Interviewer: The target is large ribosomal subunit protein bL12 from Xylella fastidiosa: MSLTNEKIVEAIAEKSIMEVMELVKAIEDRFGVSAAAPVMVSGSAAAAAPVEEQTEFTVTLKEAGAKKVEVIKAVRAVTGLGLKEAKDLTEAGGILKEAVSKEEAEKIKKELEAAGATVEVK

The starting antibody Fv, with heavy (HC) and light (LC) chains each numbered sequentially, is: VH: EVQLVQSGAEVKKPGESLKISCKGSGYTSTGYNIGWVRQMPGKGLEWMGIINIGDSSIRYSPSFQGQVTISADKSITTAYLQWSSLKASDTAMYYCARVDDGGDKFYWGQGTLVTVSS VL: DIVMTQTPLSSPVTLGQPASISCRSSQSLGYEDVPAQLSWLQQRPGQPPRLLIYDASNRDSGVPDRFSGSGAGTDFTLKISRVEAEDVGVYYCMQNYQQPFTFGGGTKVEIK

Predicted complex (target, then binder):
């Protein structure tokens, strides 16, 4: 027997405000989301400003891990540095790329992590 | 396939400024490094420096530090080599070279001949 | 700076005969199991440099198999098994181990 939206609404309508708040929290916890209303201000026809999305990212090498030579090769692929410079960067950690798209940053992160490195994208 | 196209030959007098270009096409996100190389008439190759087009970070060879300016315009995938005041000794062929994604292969532009004579 | 010493300065060869070019670096160009950071370039008369060999021994795409590179550490060799007329030009070794990158002085290959 399937549970229709109408029956769900009827069950919710029988609950107190406190019980509904507890239900909202349980839903948020289960799905890892916030159920906050998208429009809560008088005059919402003006619409809330779009949330600005970050468009430029910095990729930073935090730690090389156990496979140092593989990380050095990956750092060279990302930076174009000579082998010695890439080795020095791998050992010290630091910025691999700046001002790149989210897609580029995640690709670089994935490549470095596949080599065993710990990488931060901010 | 990445291709490098350099600006055309230049004939200049001492004391003039000059900016030559190297435009790339087909760059990947990891292949943004362009080196500049000088070849004086009848001579070998000399590394001048390298720029990352994406973040404009630059490393000059010590011999060229302060003698030229390397720069880039990311929006058109172009690197530049610039003199504020040319000397007759700047007469040379100038090549740009792209470092591939592996960091171990260098692919060369066609060259820009710069002639500086009084 | 890493000094690259290239010999001979000139290599006149008879068509169809082998040529061998030596390059010595002032320090090792490798690190553990990473190949030596040594390239061989060909510059035909009036043309830009062309990549032949990278990582000491790997031929670039489209390079004929008569070209081969070998060596490790500080000593490297480019061999042309049978020289053809189109092989005339100047050959350079180049290190990309450490900046500034540096070149050998060049070897002119010519048909005698």
């Amino acid at each position: 027997m399937s549970l229709t939206n109408e029956k769900i609404v009827e069950a919710i309508a029988e609950k107190s405000i406190m019980e509904v708040m507890e239900l909202v929290k349980a839903i948020e916890d289960r799905f890892g989301v916030s159920a906050a209303a998208p429009v809560m201000v008088s005059g919402s026809a003006a619409a809330a400003a779009p949330v600005e999305e970050q468009t430029e990212f910095t990729v930073t090498l935090k730690e090389a891990g156990a496979k140092k030579v593989e990380v050095i090769k990956a750092v060279r692929a990302v930076t174009g540095l000579g082998l010695k410079e890439a080795k020095d960067l791998t050992e010290a950690g630091g910025i691999l790329k700046e001002a790149v798209s989210k897609e580029e940053a995640e690709k670089i992160k994935k490549e470095l992590e596949a080599a065993g490195a710990t990488v931060e994208v901010k | 396939e990445v291709q490098l196209v350099q600006s055309g030959a230049e004939v200049k007098k001492p004391g003039e400024s000059l900016k030559i270009s190297c435009k790339g096409s087909g760059y990947t996100s990891t292949g943004y490094n362009i080196g500049w190389v000088r070849q004086m008439p009848g001579k070998g190759l000399e590394w001048m420096g390298i720029i990352n087009i994406g973040d404009s970070s630059i490393r000059y060879s010590p011999s060229f530090q302060g003698q030229v300016t390397i720069s880039a315009d990311k929006s058109i995938t172009t690197a530049y080599l610039q003199w504020s005041s040319l000397k007759a000794s700047d007469t040379a062929m100038y090549y740009c070279a792209r470092v591939d994604d592996g960091g171990d292969k260098f692919y060369w532009g066609q060259g820009t001949l710069v002639t500086v004579s009084s | 700076d890493i000094v690259m010493t290239q010999t001979p300065l000139s290599s006149p060869v008879t068509l169809g005969q082998p040529a061998s070019i030596s390059c010595r670096s002032s320090q090792s160009l490798g690190y553990e199991d990473v190949p030596a950071q040594l390239s061989w370039l060909q510059q035909r008369p009036g043309q830009p440099p062309r990549l032949l060999i990278y990582d000491a021994s790997n031929r670039d795409s489209g390079v004929p198999d008569r070209f081969s590179g070998s060596g490790a550490g500080t000593d490297f060799t480019l061999k042309i098994s049978r020289v053809e007329a189109e092989d005339v030009g100047v050959y350079y070794c180049m290190q990309n181990y450490q900046q500034p990158f540096t070149f050998g002085g060049g070897t002119k290959v010519e048909i005698k």

Every structure and binding outcome here comes from computation, not experiment.

The first mutant changes HC Gly103 to Tyr and LC Gln98 to Asn. The glycine's backbone hydrogen-bonds to target Arg76, and the glutamine grazes target Lys84 and Glu85. Does this make a better binder?

Designer: No, a worse one is predicted. The tyrosine lies against target Arg76, Ala77 and Gly80, and the asparagine bonds to target Lys84's backbone. The pose shifts and other LC backbone bonds break, which may explain the loss.

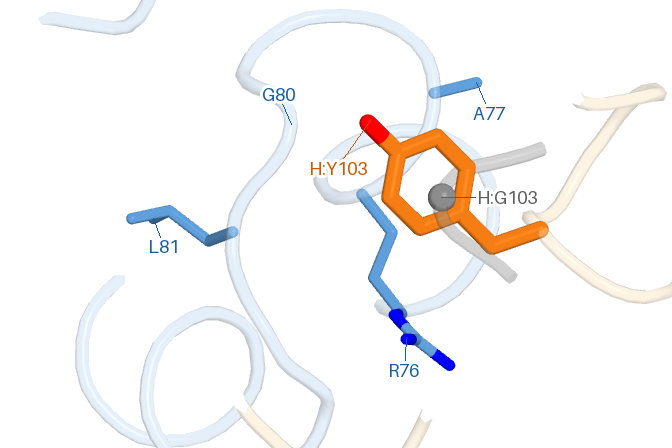
HC Gly103 to Tyr, with the old residue gray, the new orange, and target Arg76, Ala77 and Gly80 blue. Each close-up shows one of several predicted models, with close polar atoms joined by dashes; a bond that most other predictions lack is treated as absent in the text.

Interviewer: HC Val99 has no stable target contact. Which binds more tightly, HC Val99 to Arg or the parent?

Designer: Neither; the predictions look equivalent. The arginine hydrogen-bonds to the backbone of target Gly80 and Leu81, but repulsion from target Arg76 may cancel the benefit.

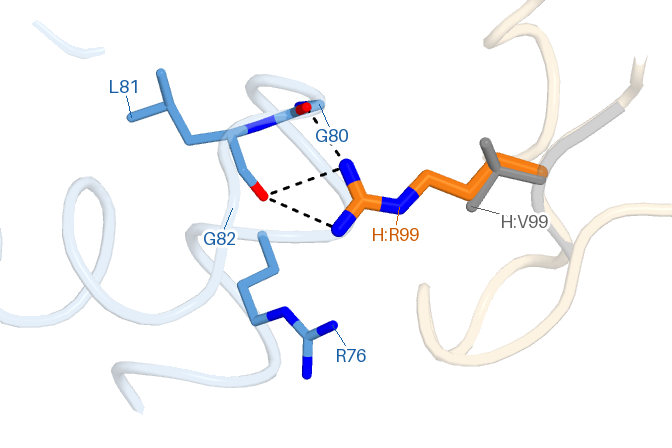
HC Val99 to Arg, with target Arg76, Gly80 and Leu81.

Interviewer: HC Gly54 also lacks a regular partner. Should I expect HC Gly54 to Tyr to change binding?

Designer: Probably for the worse, by prediction. The ring rests on target Glu104 and Lys107, contacts that don't explain a decline.

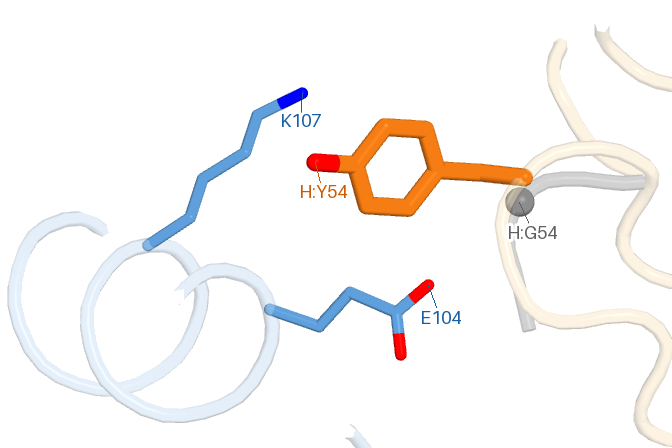
HC Gly54 to Tyr, with target Glu104 and Lys107.

Interviewer: HC Asp55 makes no lasting contact either. Does HC Asp55 to His improve the binder?

Designer: Yes, in the model, and it becomes the parent. Histidine packs against target Val78 and Ile108, hydrophobic helix residues that may welcome a ring.

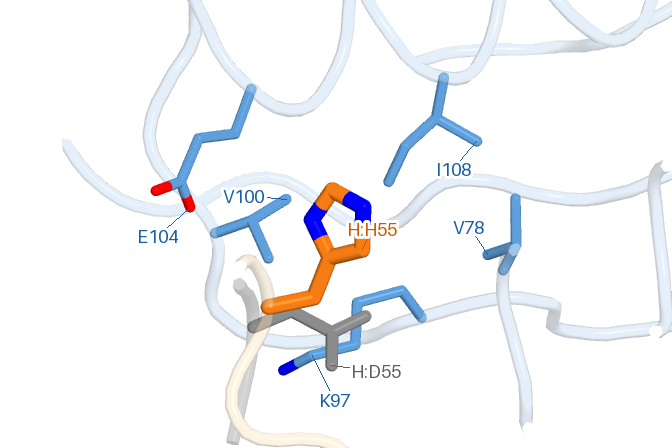
HC Asp55 to His, with target Val78, Glu104 and Ile108.

Interviewer: Next come LC Val34 to Ile and LC Asn96 to Gln. The valine touches target Leu83, and the asparagine's backbone bonds to target Arg76. Which binds more tightly, mutant or parent?

Designer: The mutant has a slight predicted edge, so both mutations stay. The longer isoleucine also reaches target Val69, while the glutamine adds a backbone-to-backbone bond with target Leu83. Either could be responsible.

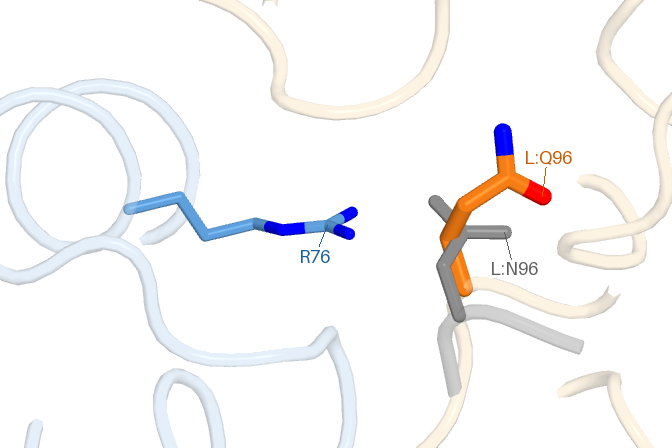
LC Asn96 to Gln, with target Arg76.

Interviewer: HC Ser57 sits against target Lys97. Should HC Ser57 to Thr leave binding intact?

Designer: Intact, as modelled, so serine stays. Threonine touches target Thr79 and hydrogen-bonds to target Lys97, but HC Asn52 and HC His55 lose contacts, perhaps an even trade.

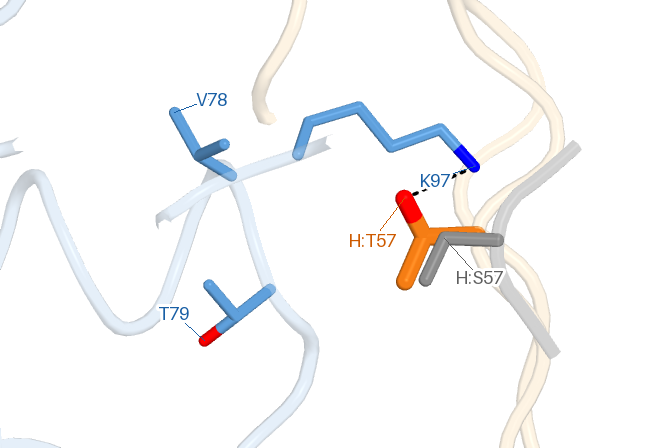
HC Ser57 to Thr, with target Thr79 and Lys97.

Interviewer: Now combine HC Ile53 to Val, HC Gly54 to Tyr, HC Val99 to Arg and LC Glu32 to Ser. The glycine brushes target Glu104, the glutamate brushes target Lys68, and the others have no consistent partner. Is this a better binder?

Designer: Slightly better, by prediction, and all four carry forward. The arginine bonds to target Leu81's backbone, and HC Asp104 gains a salt bridge with target Arg76. The other new residues make little or no contact. Neither the tyrosine nor the arginine helps alone in the starting design, and no single mutation can take the credit.

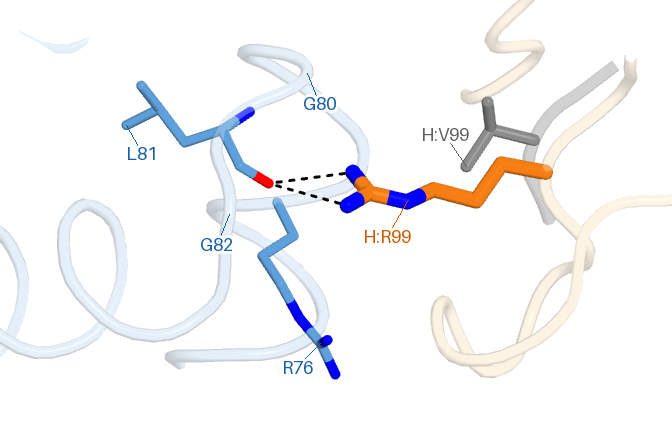
HC Val99 to Arg, with target Arg76 and Leu81.

Interviewer: HC His55 rests on target Val78 and Ile108. Which binds more tightly, HC His55 to Leu or the parent?

Designer: Probably the parent, the prediction says. Leucine keeps that packing and also meets target Glu104, whose charge may be better suited by a polar ring.

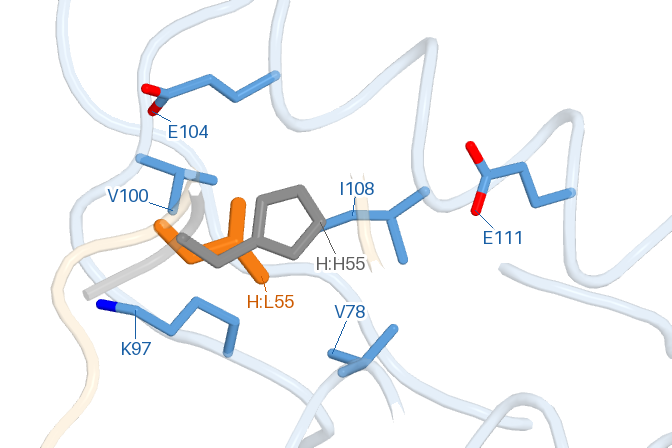
HC His55 to Leu, with target Val78, Glu104 and Ile108.

Interviewer: Take HC Gly102 to Tyr with LC Tyr97 to Val, LC Gln98 to Arg and LC Gln99 to His. The glycine's backbone bonds to target Arg76, while the LC trio lines target Leu83, Lys84 and Glu85, with LC Gln99 also bonding to target Gly80. Should binding change?

Designer: Yes, predicted binding is far worse. These residues keep their own backbone bonds, but valine loses the packing on target Leu83, histidine loses the bond to target Gly80, and arginine brings positive charge beside target Lys84. Lost packing and repulsion may both contribute.

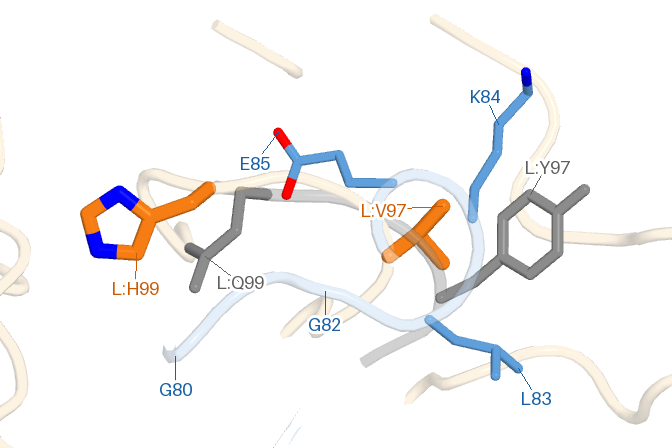
LC Tyr97 to Val and LC Gln99 to His, with target Gly80, Leu83, Lys84 and Glu85.

Interviewer: Does HC Gly102 to Trp alone, at that backbone bond to target Arg76, make a better binder?

Designer: No, it is modelled as worse. Tryptophan lies against target Lys73 and the bond disappears. This loop may need glycine's small size and flexibility.

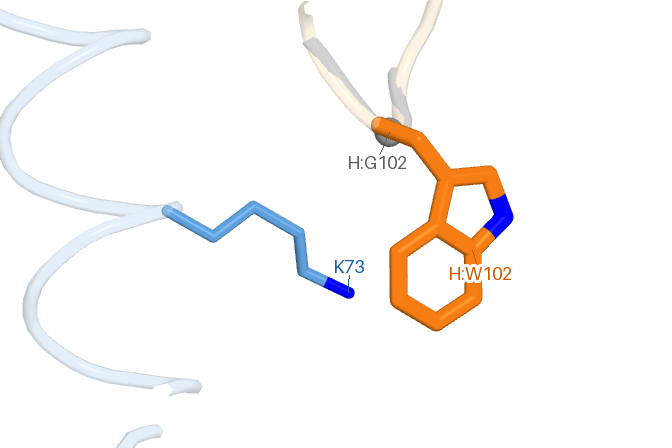
HC Gly102 to Trp, with target Lys73.

Interviewer: Consider reverting HC His55 to Asp and LC Gln96 to Asn. The histidine contacts target Val78 and Ile108; the glutamine now only skims target Gly82 and Leu83. Which binds more tightly, mutant or parent?

Designer: Neither, by prediction, so the parent stands. Aspartate forms a salt bridge with target Lys97, and asparagine makes only faint contacts. The bridge may compensate here, suggesting that histidine's advantage depends on its surroundings.

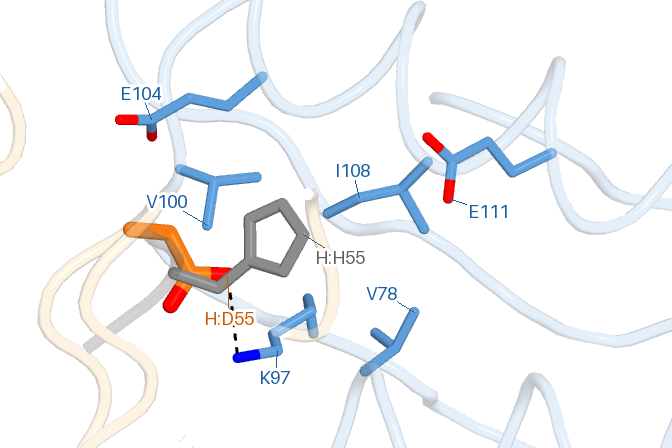
HC His55 to Asp, with target Lys97, Val100 and Glu104.

Interviewer: LC Tyr31 leans on target Leu83 and Lys87. Should LC Tyr31 to Trp leave binding intact?

Designer: Intact is the expectation, and tyrosine stays. The larger ring also reaches target Lys84, possibly offset by LC Tyr97 losing its packing on target Leu83.

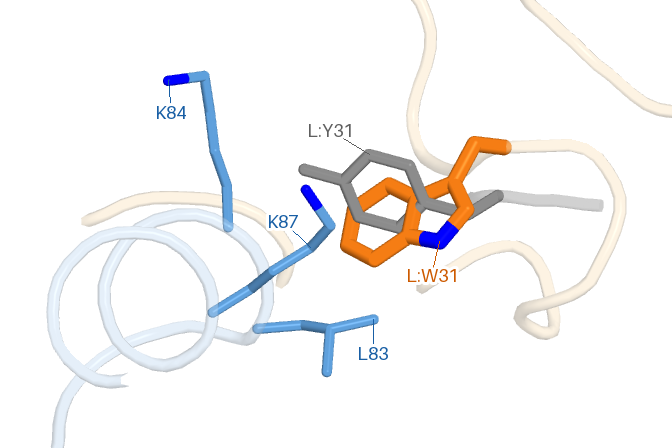
LC Tyr31 to Trp, with target Leu83, Lys84 and Lys87.

Interviewer: HC Asp101 has no persistent contact. Does HC Asp101 to Gln improve the binder?

Designer: No, the prediction is no different, plausibly because glutamine doesn't engage the target either.

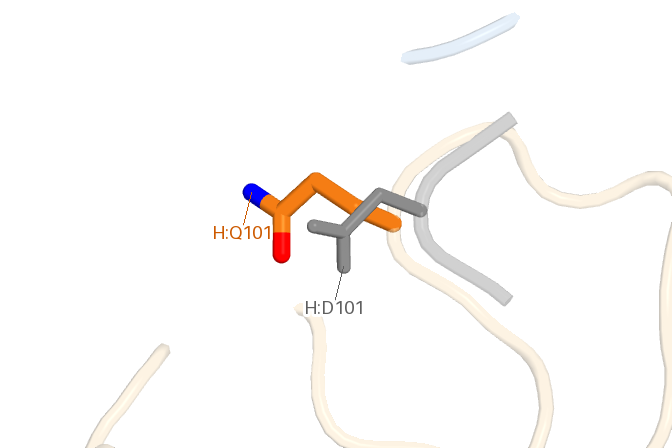
HC Asp101 to Gln, with no target residue near enough to draw.

Interviewer: Next are HC Asn52 to Asp and LC Gln37 to Lys. The asparagine bonds to target Ala77's backbone; the glutamine bonds to target Arg76 and touches target Leu83. Does mutant or parent bind more tightly?

Designer: The parent is predicted to. Aspartate loses the backbone bond, and lysine puts a like charge beside target Arg76. The pose shifts, taking HC His55 off its hydrophobic partners. Either mutation could be at fault.

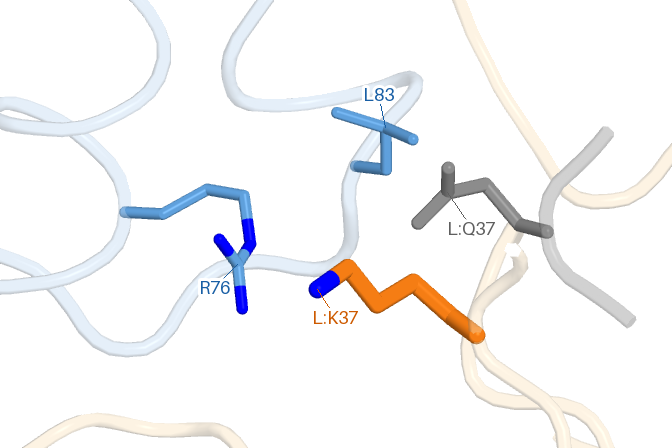
LC Gln37 to Lys, with target Arg76 and Leu83.

Interviewer: HC Tyr32 holds no stable contact. Should HC Tyr32 to Asp change binding?

Designer: Slightly for the better, as computed, and it joins the parent. Aspartate has no regular partner either, so direct contacts don't explain the gain. Elsewhere, HC Arg59 bonds to target Thr79's backbone and LC Gln96 to target Arg76.

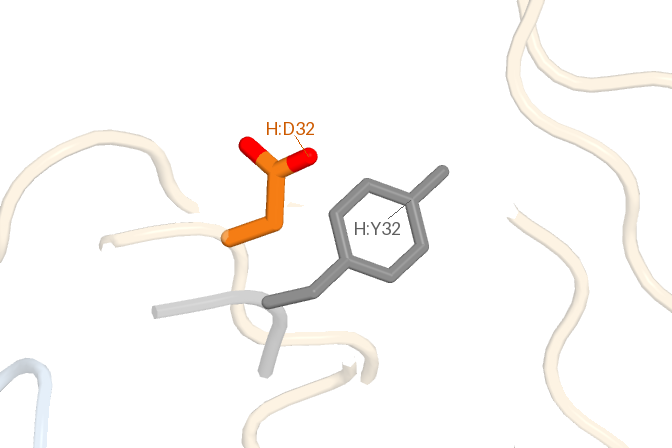
HC Tyr32 to Asp, with no target residue near enough to draw.

Interviewer: HC Ser56 just grazes target Lys97. Which binds more tightly, HC Ser56 to Gln or the parent?

Designer: They look equivalent in the model, so serine stays. Glutamine's contact is just as marginal, so its extra length seems to add nothing.

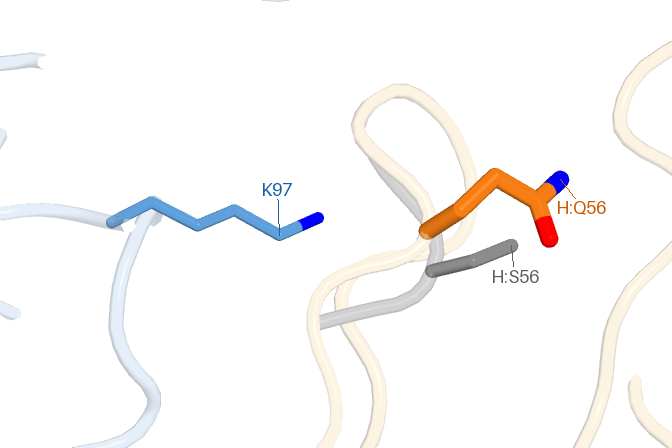
HC Ser56 to Gln, with target Lys97.

Interviewer: HC Tyr54 now has no dependable contact. Does HC Tyr54 to Glu make a better binder?

Designer: Yes, it is predicted to, and it is kept. Glutamate lies against target Lys107 and forms a salt bridge with it. That charge pairing, which neither glycine nor tyrosine offers, is the likely reason.

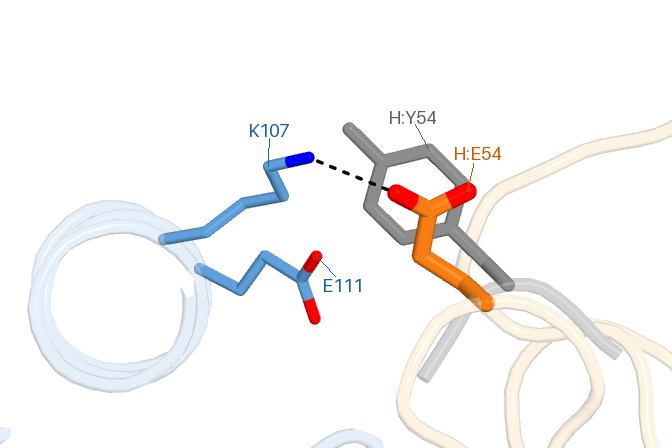
HC Tyr54 to Glu, with target Lys107 and Glu111.

Interviewer: LC Gln99 bonds to target Gly80 and Glu85 and packs against the latter. Should LC Gln99 to His alone leave binding intact?

Designer: Predicted binding is intact, and the parent stays. Histidine keeps only the backbone bond to target Glu85, suggesting that glutamine's side-chain contacts are dispensable.

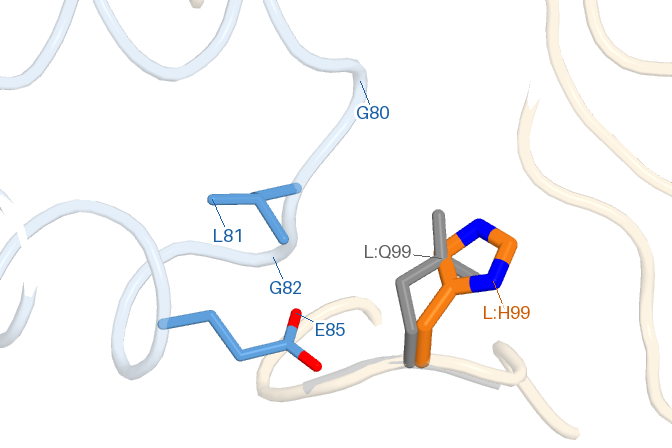
LC Gln99 to His, with target Gly80 and Glu85.

Interviewer: Which design is best overall?

Designer: The current parent, predicted to bind far better than the start. It carries HC Asp32, Val53, Glu54, His55 and Arg99, and LC Ser32, Ile34 and Gln96: VH: EVQLVQSGAEVKKPGESLKISCKGSGYTSTGDNIGWVRQMPGKGLEWMGIINVEHSSIRYSPSFQGQVTISADKSITTAYLQWSSLKASDTAMYYCARRDDGGDKFYWGQGTLVTVSS VL: DIVMTQTPLSSPVTLGQPASISCRSSQSLGYSDIPAQLSWLQQRPGQPPRLLIYDASNRDSGVPDRFSGSGAGTDFTLKISRVEAEDVGVYYCMQQYQQPFTFGGGTKVEIK

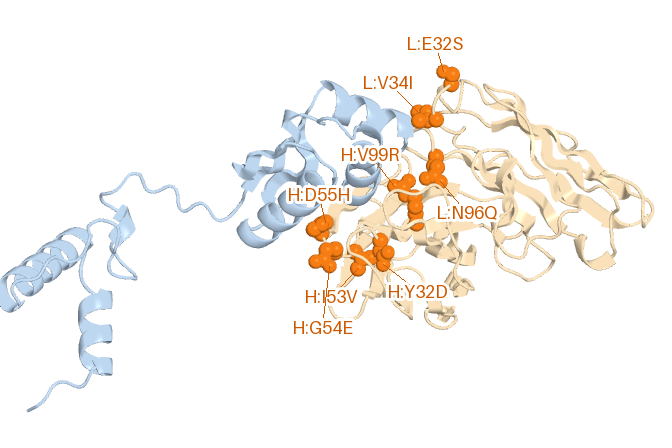
The final complex, with the target pale blue, the binder pale orange and the changed side chains as orange spheres.

Interviewer: What does this target want from a binder?

Designer: The predictions favor surrounding target Arg76 with hydrogen-bond acceptors: the backbones of HC Gly102 and Gly103, neutral LC Gln37 and Gln96, and acidic HC Asp104. Along target Leu83 to Lys87, they favor backbone bonds from LC positions 96, 97 and 99, aromatic rings at LC 31 and 97, and an aliphatic side chain at LC 34.

The clearest single gains come from glutamate at HC 54, facing target Lys107, and histidine at HC 55, which in the final model packs against target Ile108 and hydrogen-bonds to target Glu104 and Glu111.

The predictions argue against bulk at HC 102 and 103, positive charge at LC 37 and 98, and giving up HC Asn52's bond to target Ala77. Of those warnings, only the one for HC 102 rests on a mutation made alone.